Substitutions in a minibinder against an AXH domain-containing protein

The target is an AXH domain-containing protein from the Parcubacteria group, possibly one domain of a longer chain. Its site combines aromatic side chains on strands, glycine-containing loops, and several lysines and arginines.

Target sequence: MTKRYKVRSKVVLWPGEQGAWHFAYVDKKQSALIRERYKGPRRGFGGIRVAVTLGKTKWETSIFPHKLSGTYLLPLKASIRRAEGIGADDTITFTLDIS

Starting minibinder, 94 residues: MKTRKEKVDEILDNLLDLAIDFIDEKFKGKEEATEEDLIKLFKYLLKNAPTDELAVNDKYFLIGLIYWILIGDDKEKMNKLIDDLKEIAKEELQ

The two are predicted to dock like this:
């Protein structure tokens, strides 16, 4: 059964000043729900396969746990950012569908 | 004709997909990475990246992503891992 999570998050650059990667955190509350409810296959390093909807764009990828903060990280490819007009410090809303 | 930025963007986007696939293939079901696991992943990504198109810092971004996902908080361990991976990157360029 697919579970749906609606997330509002700020786009961040990583690692720091020289980073080329953009990420969005899944907030602690939604991340805890995802960890509690996920019963799918065990992938590498705690990764979870997700279907993402952001604006008009849909794609599949994996989110990975960030243990220190109790969150998951969603990477935002350059192709997606160009399609949606997204940059660092923007606040975005996206949906994760997890089987 | 693609710009250099567009070429770098495509390379980094593809490296993310390669990293996820490699992690799921080689480390299926493993919750925690060891330093040896991260070295294996890094070597795989270097082998599959066009080294002349990426700046050294772009490759170190992949190191940081791996570390941030899996460890997060021990600065001494992070710095040591980064130093080890930089040394491996030098070897792979020879």
């Amino acid at each position: 059964m697919t579970k749906r999570y609606k997330v509002r998050s700020k786009v961040v650059l990583w690692p720091g000043e020289q980073g080329a990667w953009h990420f969005a955190y899944v907030d602690k509350k939604q991340s805890a729900l995802i960890r509690e409810r996920y019963k799918g296959p065990r992938r590498g390093f705690g990764g979870i396969r997700v279907a993402v909807t952001l604006g008009k764009t849909k794609w599949e990828t994996s989110i990975f746990p960030h243990k220190l903060s109790g969150t998951y990280l969603l990477p935002l490819k350059a192709s997606i950012r160009r399609a949606e007009g997204i940059g660092a410090d923007d606040t975005i809303t996206f949906t994760l569908d997890i089987s | 004709m693609k710009t250099r930025k567009e070429k770098v963007d495509e390379i980094l986007d593809n490296l993310l997909d390669l990293a996820i696939d490699f992690i799921d293939e080689k480390f299926k079901g493993k919750e925690e990475a060891t330093e040896e696991d991260l070295i294996k992943l890094f070597k795989y990504l270097l082998k599959n990246a066009p080294t002349d198109e990426l700046a050294v810092n772009d490759k170190y971004f992949l190191i940081g992503l791996i570390y941030w996902i899996l460890i997060g908080d021990d600065k001494e361990k992070m710095n040591k891992l980064i130093d080890d991976l930089k040394e491996i990157a030098k070897e792979e360029l020879q």

Every structure and effect described here comes from computational prediction, not measurement. Each trial makes substitutions in the incumbent, the best binder design so far.

1. What happens to binding with D13Q and G72F? It likely falls sharply. In helix 1, the binder's D13 hydrogen-bonds to the backbone of target A78 and S79 and to the S79 side chain. Q13 lies against target W21 and K77 without those bonds, and binder D9 loses its salt bridge to target R82. In a binder loop, G72 grazes target H66 and L68, while F72 finds no lasting partner. The lost polar contacts may explain the drop, but neither substitution is tested alone.

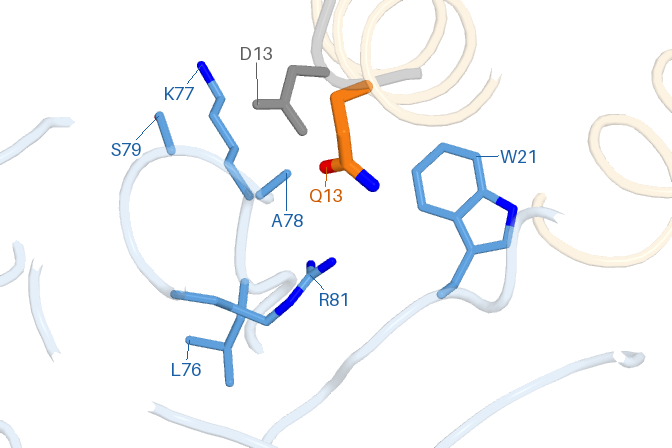
D13Q near target W21, K77, A78 and S79, with the old side chain gray, the new one orange and target residues blue. In every panel, a dashed line is a polar contact in that particular model; the text follows the consensus of the predictions, so the two can differ.

2. Is it true that E31D would leave binding unaffected? Yes, predicted binding is essentially unchanged. This binder loop position forms a salt bridge with target R42 either way, suggesting that the flexible arginine accommodates the shorter acid. The starting design remains the incumbent.

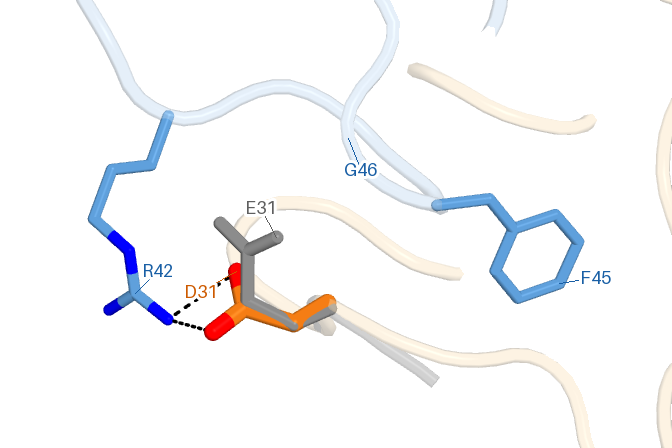
E31D beside target R42, F45 and G46.

3. Does the variant with L16V and I20L outperform the incumbent? No, it is predicted to underperform. In helix 1, the smaller V16 still meets target W21 and K77 but no longer reaches P75. L20 adds target T61 to its neighbors S62 and F64. Further along, binder D24 and G29 lose hydrogen bonds to the backbone of target G44 and R43, respectively, so the pair may alter how the helix sits.

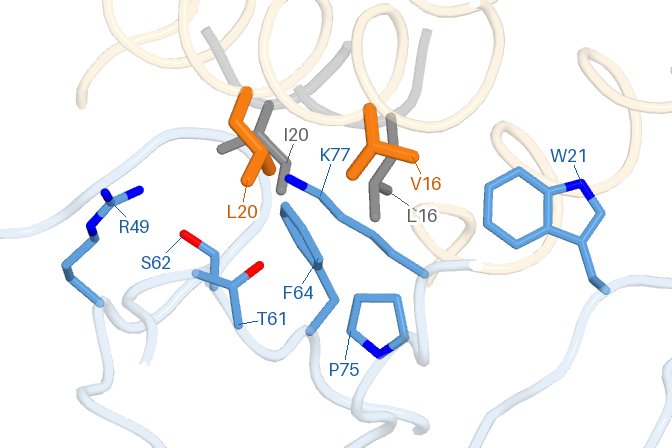
L16V and I20L among target W21, T61, S62, F64, P75 and K77.

4. Is L12Q better, worse or the same for binding? Better, according to the prediction. Both side chains rest against target W21 from helix 1. Elsewhere, binder L65 gains contact with target W14 and binder I69 with target L73, while binder F61 leaves target A20. The local contact does not explain the gain, though helix 3 may settle more favorably. The Q12 variant becomes the incumbent.

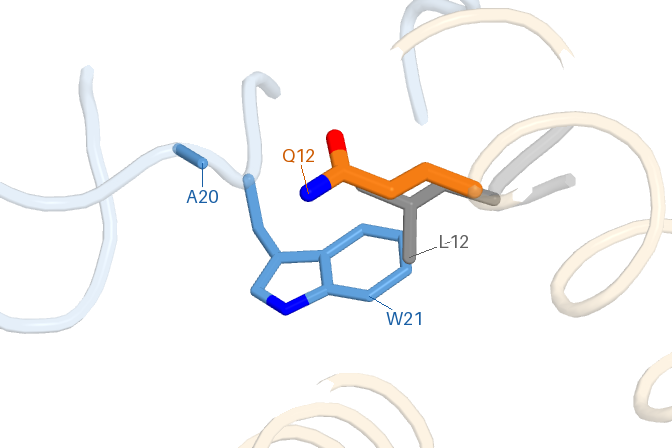
L12Q beside target A20 and W21.

5. What does D13S do to binding? It likely weakens it. Serine keeps the contact with target K77 and the hydrogen bond to the A78 backbone, but gives up packing against A78 and the bond to the S79 backbone. Aspartate's branched, charged tip is well suited to accepting bonds from neighboring backbone amides, which may be its advantage in this incumbent.

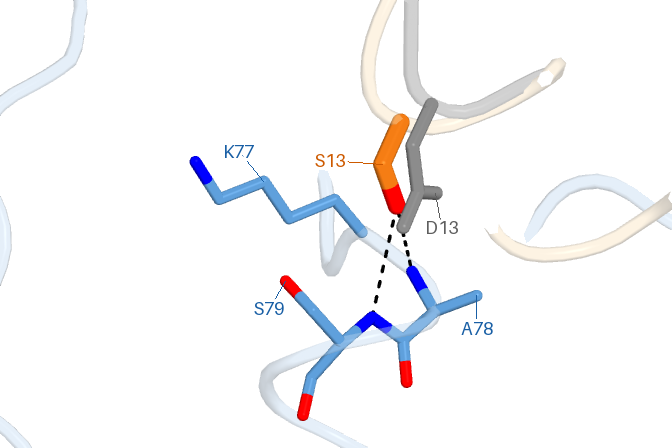
D13S beside target K77, A78 and S79.

6. Would N57L with L65F leave binding unaffected? Yes, the computed result is about the same, and neither is kept. In helix 3, L57 touches target E17, where N57 has no stable contact. F65 retains leucine's contacts with target W14 and W21 and also reaches F23. Binder V8 and F61 gain contacts along target G16 to Q18 too, yet the extra packing brings no evident benefit.

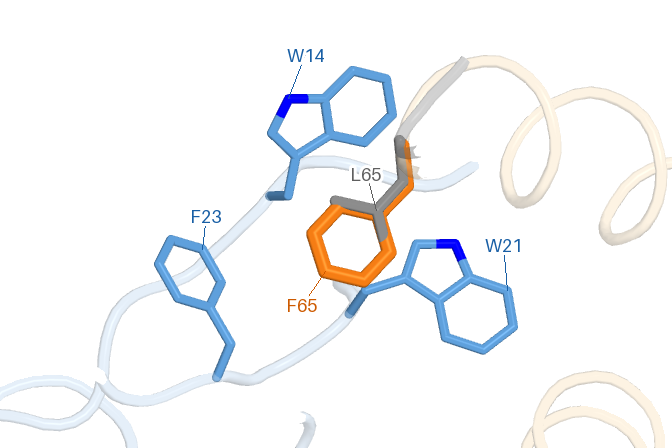
L65F among target W14, W21 and F23.

7. Does L65F alone outperform the incumbent? No, they are predicted to perform alike. The ring again adds target F23 to W14 and W21, and the backbone of binder G29 gains a hydrogen bond to target R42. The aromatic patch appears to accept either hydrophobic side chain, and the incumbent stands.

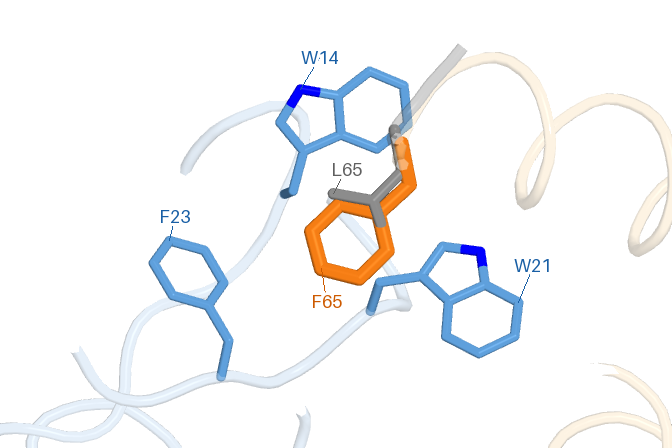
L65F with target aromatic residues W14, W21 and F23.

8. Is D13V better, worse or the same? Far worse, in predicted binding. Valine still touches target K77, but its hydrocarbon side chain cannot hydrogen-bond to the backbone of A78 and S79, and packing against A78 disappears. A new salt bridge between binder D9 and target R81 apparently cannot make up the loss here.

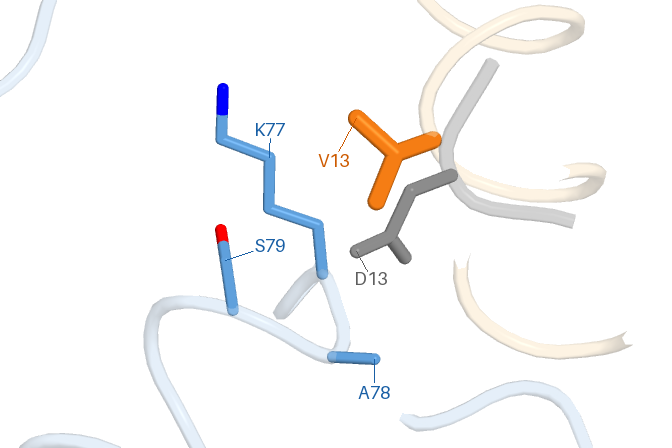
D13V near target K77, A78 and S79.

9. What happens to binding with D13E and I71W? It likely drops a great deal. E13 preserves the charge and the bonds to the backbone of target A78 and S79, even adding one to the S79 side chain, but no longer packs against A78. In helix 3, I71 brushes target K67, whereas W71 has no consistent contact. Binder K30 also stops packing against target F45. These modest changes do not readily explain so large a drop, and either substitution could be responsible.

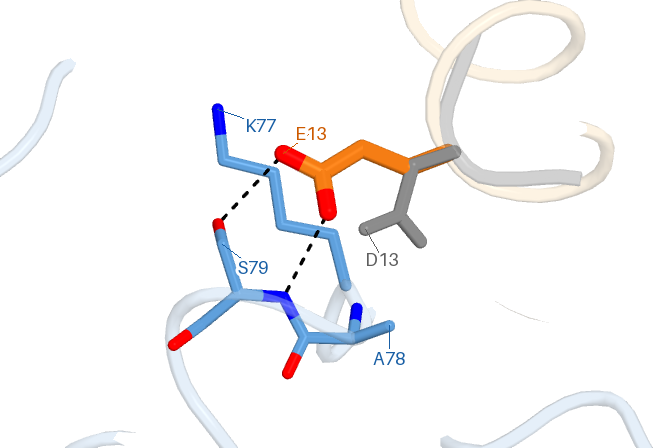
D13E alongside target K77, A78 and S79.

10. Is it true that F61D with L65F would leave binding unaffected? No, binding is expected to rise. In helix 3, F61 only skims target W14 and W21, while D61 sits against target G16 and E17 and hydrogen-bonds to the backbone of E17 and Q18. F65 adds target F23. Binder Q12 gains a bond to the target G19 backbone, and binder N57 and D58 meet target Q18, although binder D9 loses its bridge to target R82. Since L65F alone is neutral, F61D appears to make the difference, at least alongside F65. Both are carried forward.

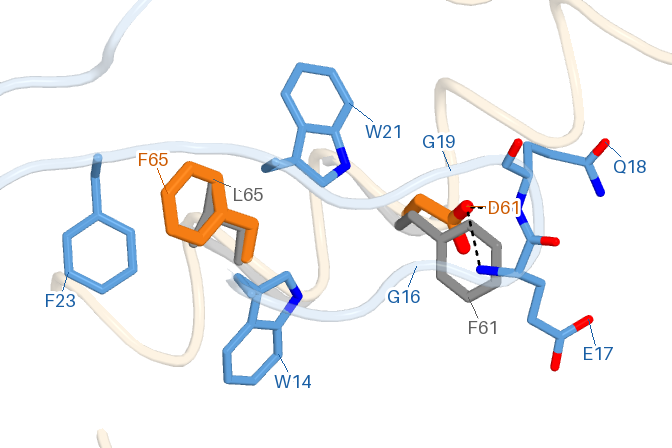
F61D and L65F with target W14, G16, E17, Q18, W21 and F23.

11. Does the variant with D21M and D61L outperform the incumbent? No, modelled binding is similar, and neither is adopted. In helix 1, M21 loses aspartate's faint contact with target R49. L61 gives up the backbone bonds to target E17 and Q18 and only grazes W14 and W21. Meanwhile, binder D9 regains target R82 and binder M78 reaches target W14. These may compensate, but the result cautions against treating D61's hydrogen bonds as essential.

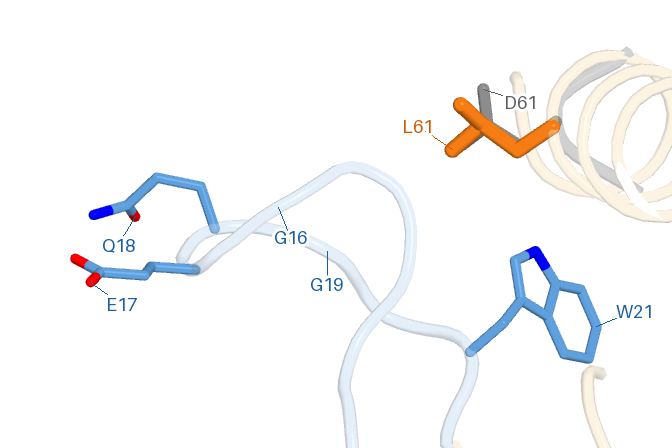
D61L near target G16, E17, Q18, G19 and W21.

12. Is D58V with L62Y better, worse or the same? Better, by prediction, and both enter the incumbent. In helix 3, V58 keeps aspartate's contact with target Q18 and adds W21, which binder position 62 touches as either leucine or tyrosine. Binder Q12 gains a bond to the target A20 backbone, amid other contact shifts along helix 1. Replacing a charge with a nonpolar group beside the tryptophan plausibly helps, though this trial does not separate the two substitutions.

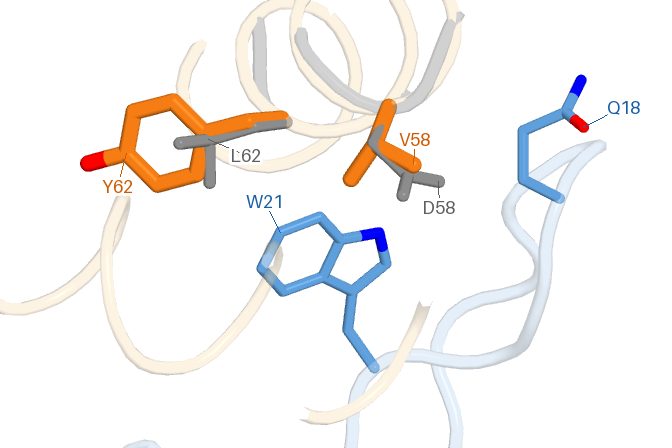
D58V and L62Y beside target Q18 and W21.

13. How does binding respond to D13I with E31I? It likely stays put, so the incumbent is retained. I13 touches target K77 and S79 without aspartate's hydrogen bonds, and I31 trades the salt bridge with target R42 for glancing contact with F45 and G46. Binder D9 and E10 form new bridges to target R81 and R82, respectively, which may offset the losses. The contacts do not fully explain the contrast with D13V, but D13 is evidently replaceable in some settings.

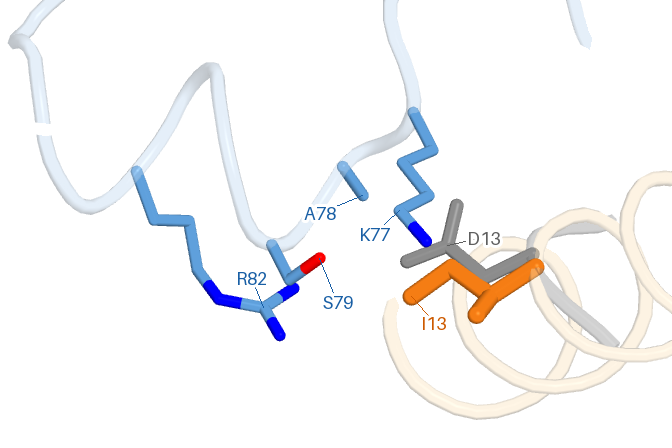
D13I near target K77, A78, S79 and R82.

14. Would Q12V with K30L leave binding unaffected? No, predicted binding drops. V12 still lies against target W21 but loses glutamine's hydrogen bonds to the backbone of G19 and A20, and binder L54 parts from target Q18. In the binder loop, L30 keeps both the packing and the backbone bond with target F45. Position 12 is therefore the likelier cause, although it is not isolated.

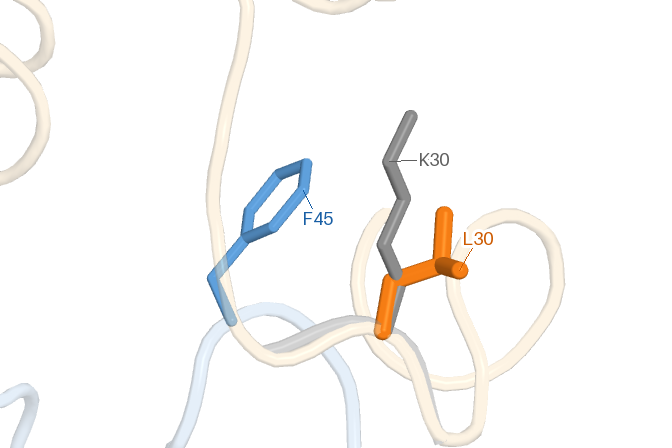
K30L beside target F45.

15. Does the variant with E32D and I69V outperform the incumbent? No, they are expected to bind alike, and the incumbent stays. Loop residue D32 preserves the salt bridge with target K67. In helix 3, V69 preserves the backbone bond to target K67 and the contact with L73. Both positions seem to tolerate a shorter side chain of similar chemistry.

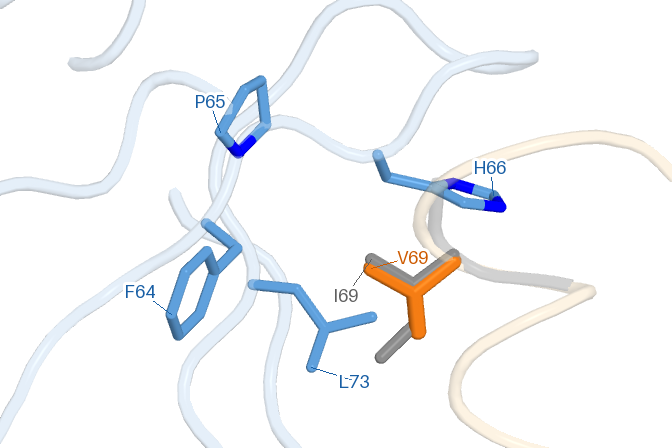
I69V near target F64, P65, H66 and L73.

16. Is K40E with Y62L better, worse or the same? About the same in predicted binding, so neither is kept. Position 40, in helix 2, makes no persistent target contact with either charge. L62 meets target W21 as tyrosine does, while binder I20 loses contact with target S62. Tyrosine thus looks dispensable, pointing tentatively to V58 for the gain in trial 12.

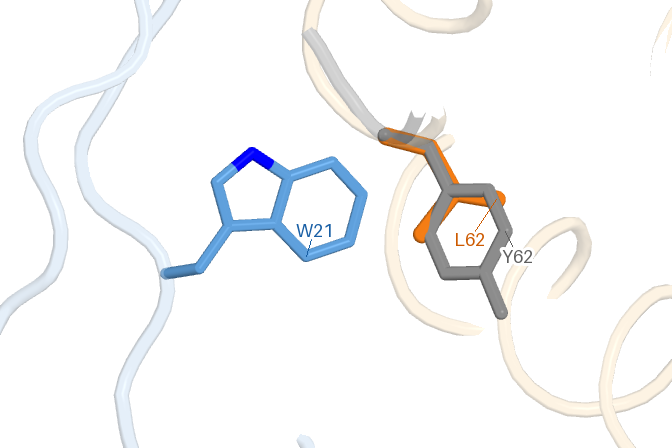
Y62L beside target W21.

The best design overall comes from trial 12. It carries L12Q, D58V, F61D, L62Y and L65F, and is predicted to bind far better than the start, with a confidently modelled interface.

Final sequence: MKTRKEKVDEIQDNLLDLAIDFIDEKFKGKEEATEEDLIKLFKYLLKNAPTDELAVNVKYDYIGFIYWILIGDDKEKMNKLIDDLKEIAKEELQ

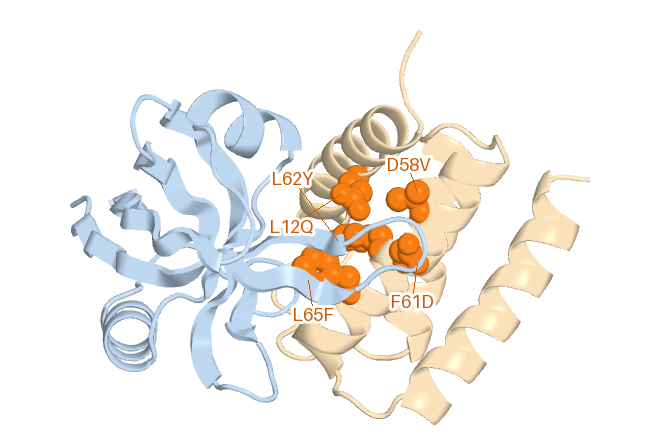
The whole final complex, with the target pale blue, the binder pale orange and side chains that differ from the start as orange spheres.

The predictions favor a binder that covers the target's aromatic residues with hydrophobic side chains and offers polar partners to nearby backbone. Binder L16, V58 and either leucine or tyrosine at 62 gather around target W21. Leucine or phenylalanine at 65, together with W68, covers the patch around target W14 and F23. Glutamine is preferred at binder position 12, beside target G19 and A20. At 61, aspartate is favored over phenylalanine, though leucine is tolerated alongside D21M.

Aspartate is the best-supported choice at binder position 13, facing target A78 and S79. Binder I23, F27 and L70 surround target F45, and binder D17 and D24 pair with target K77 and R43, although these binder positions are not varied. Either acid serves at binder positions 31 and 32. The predictions argue against serine or valine alone at 13, and against the pairs D13Q with G72F, D13E with I71W, L16V with I20L, and Q12V with K30L.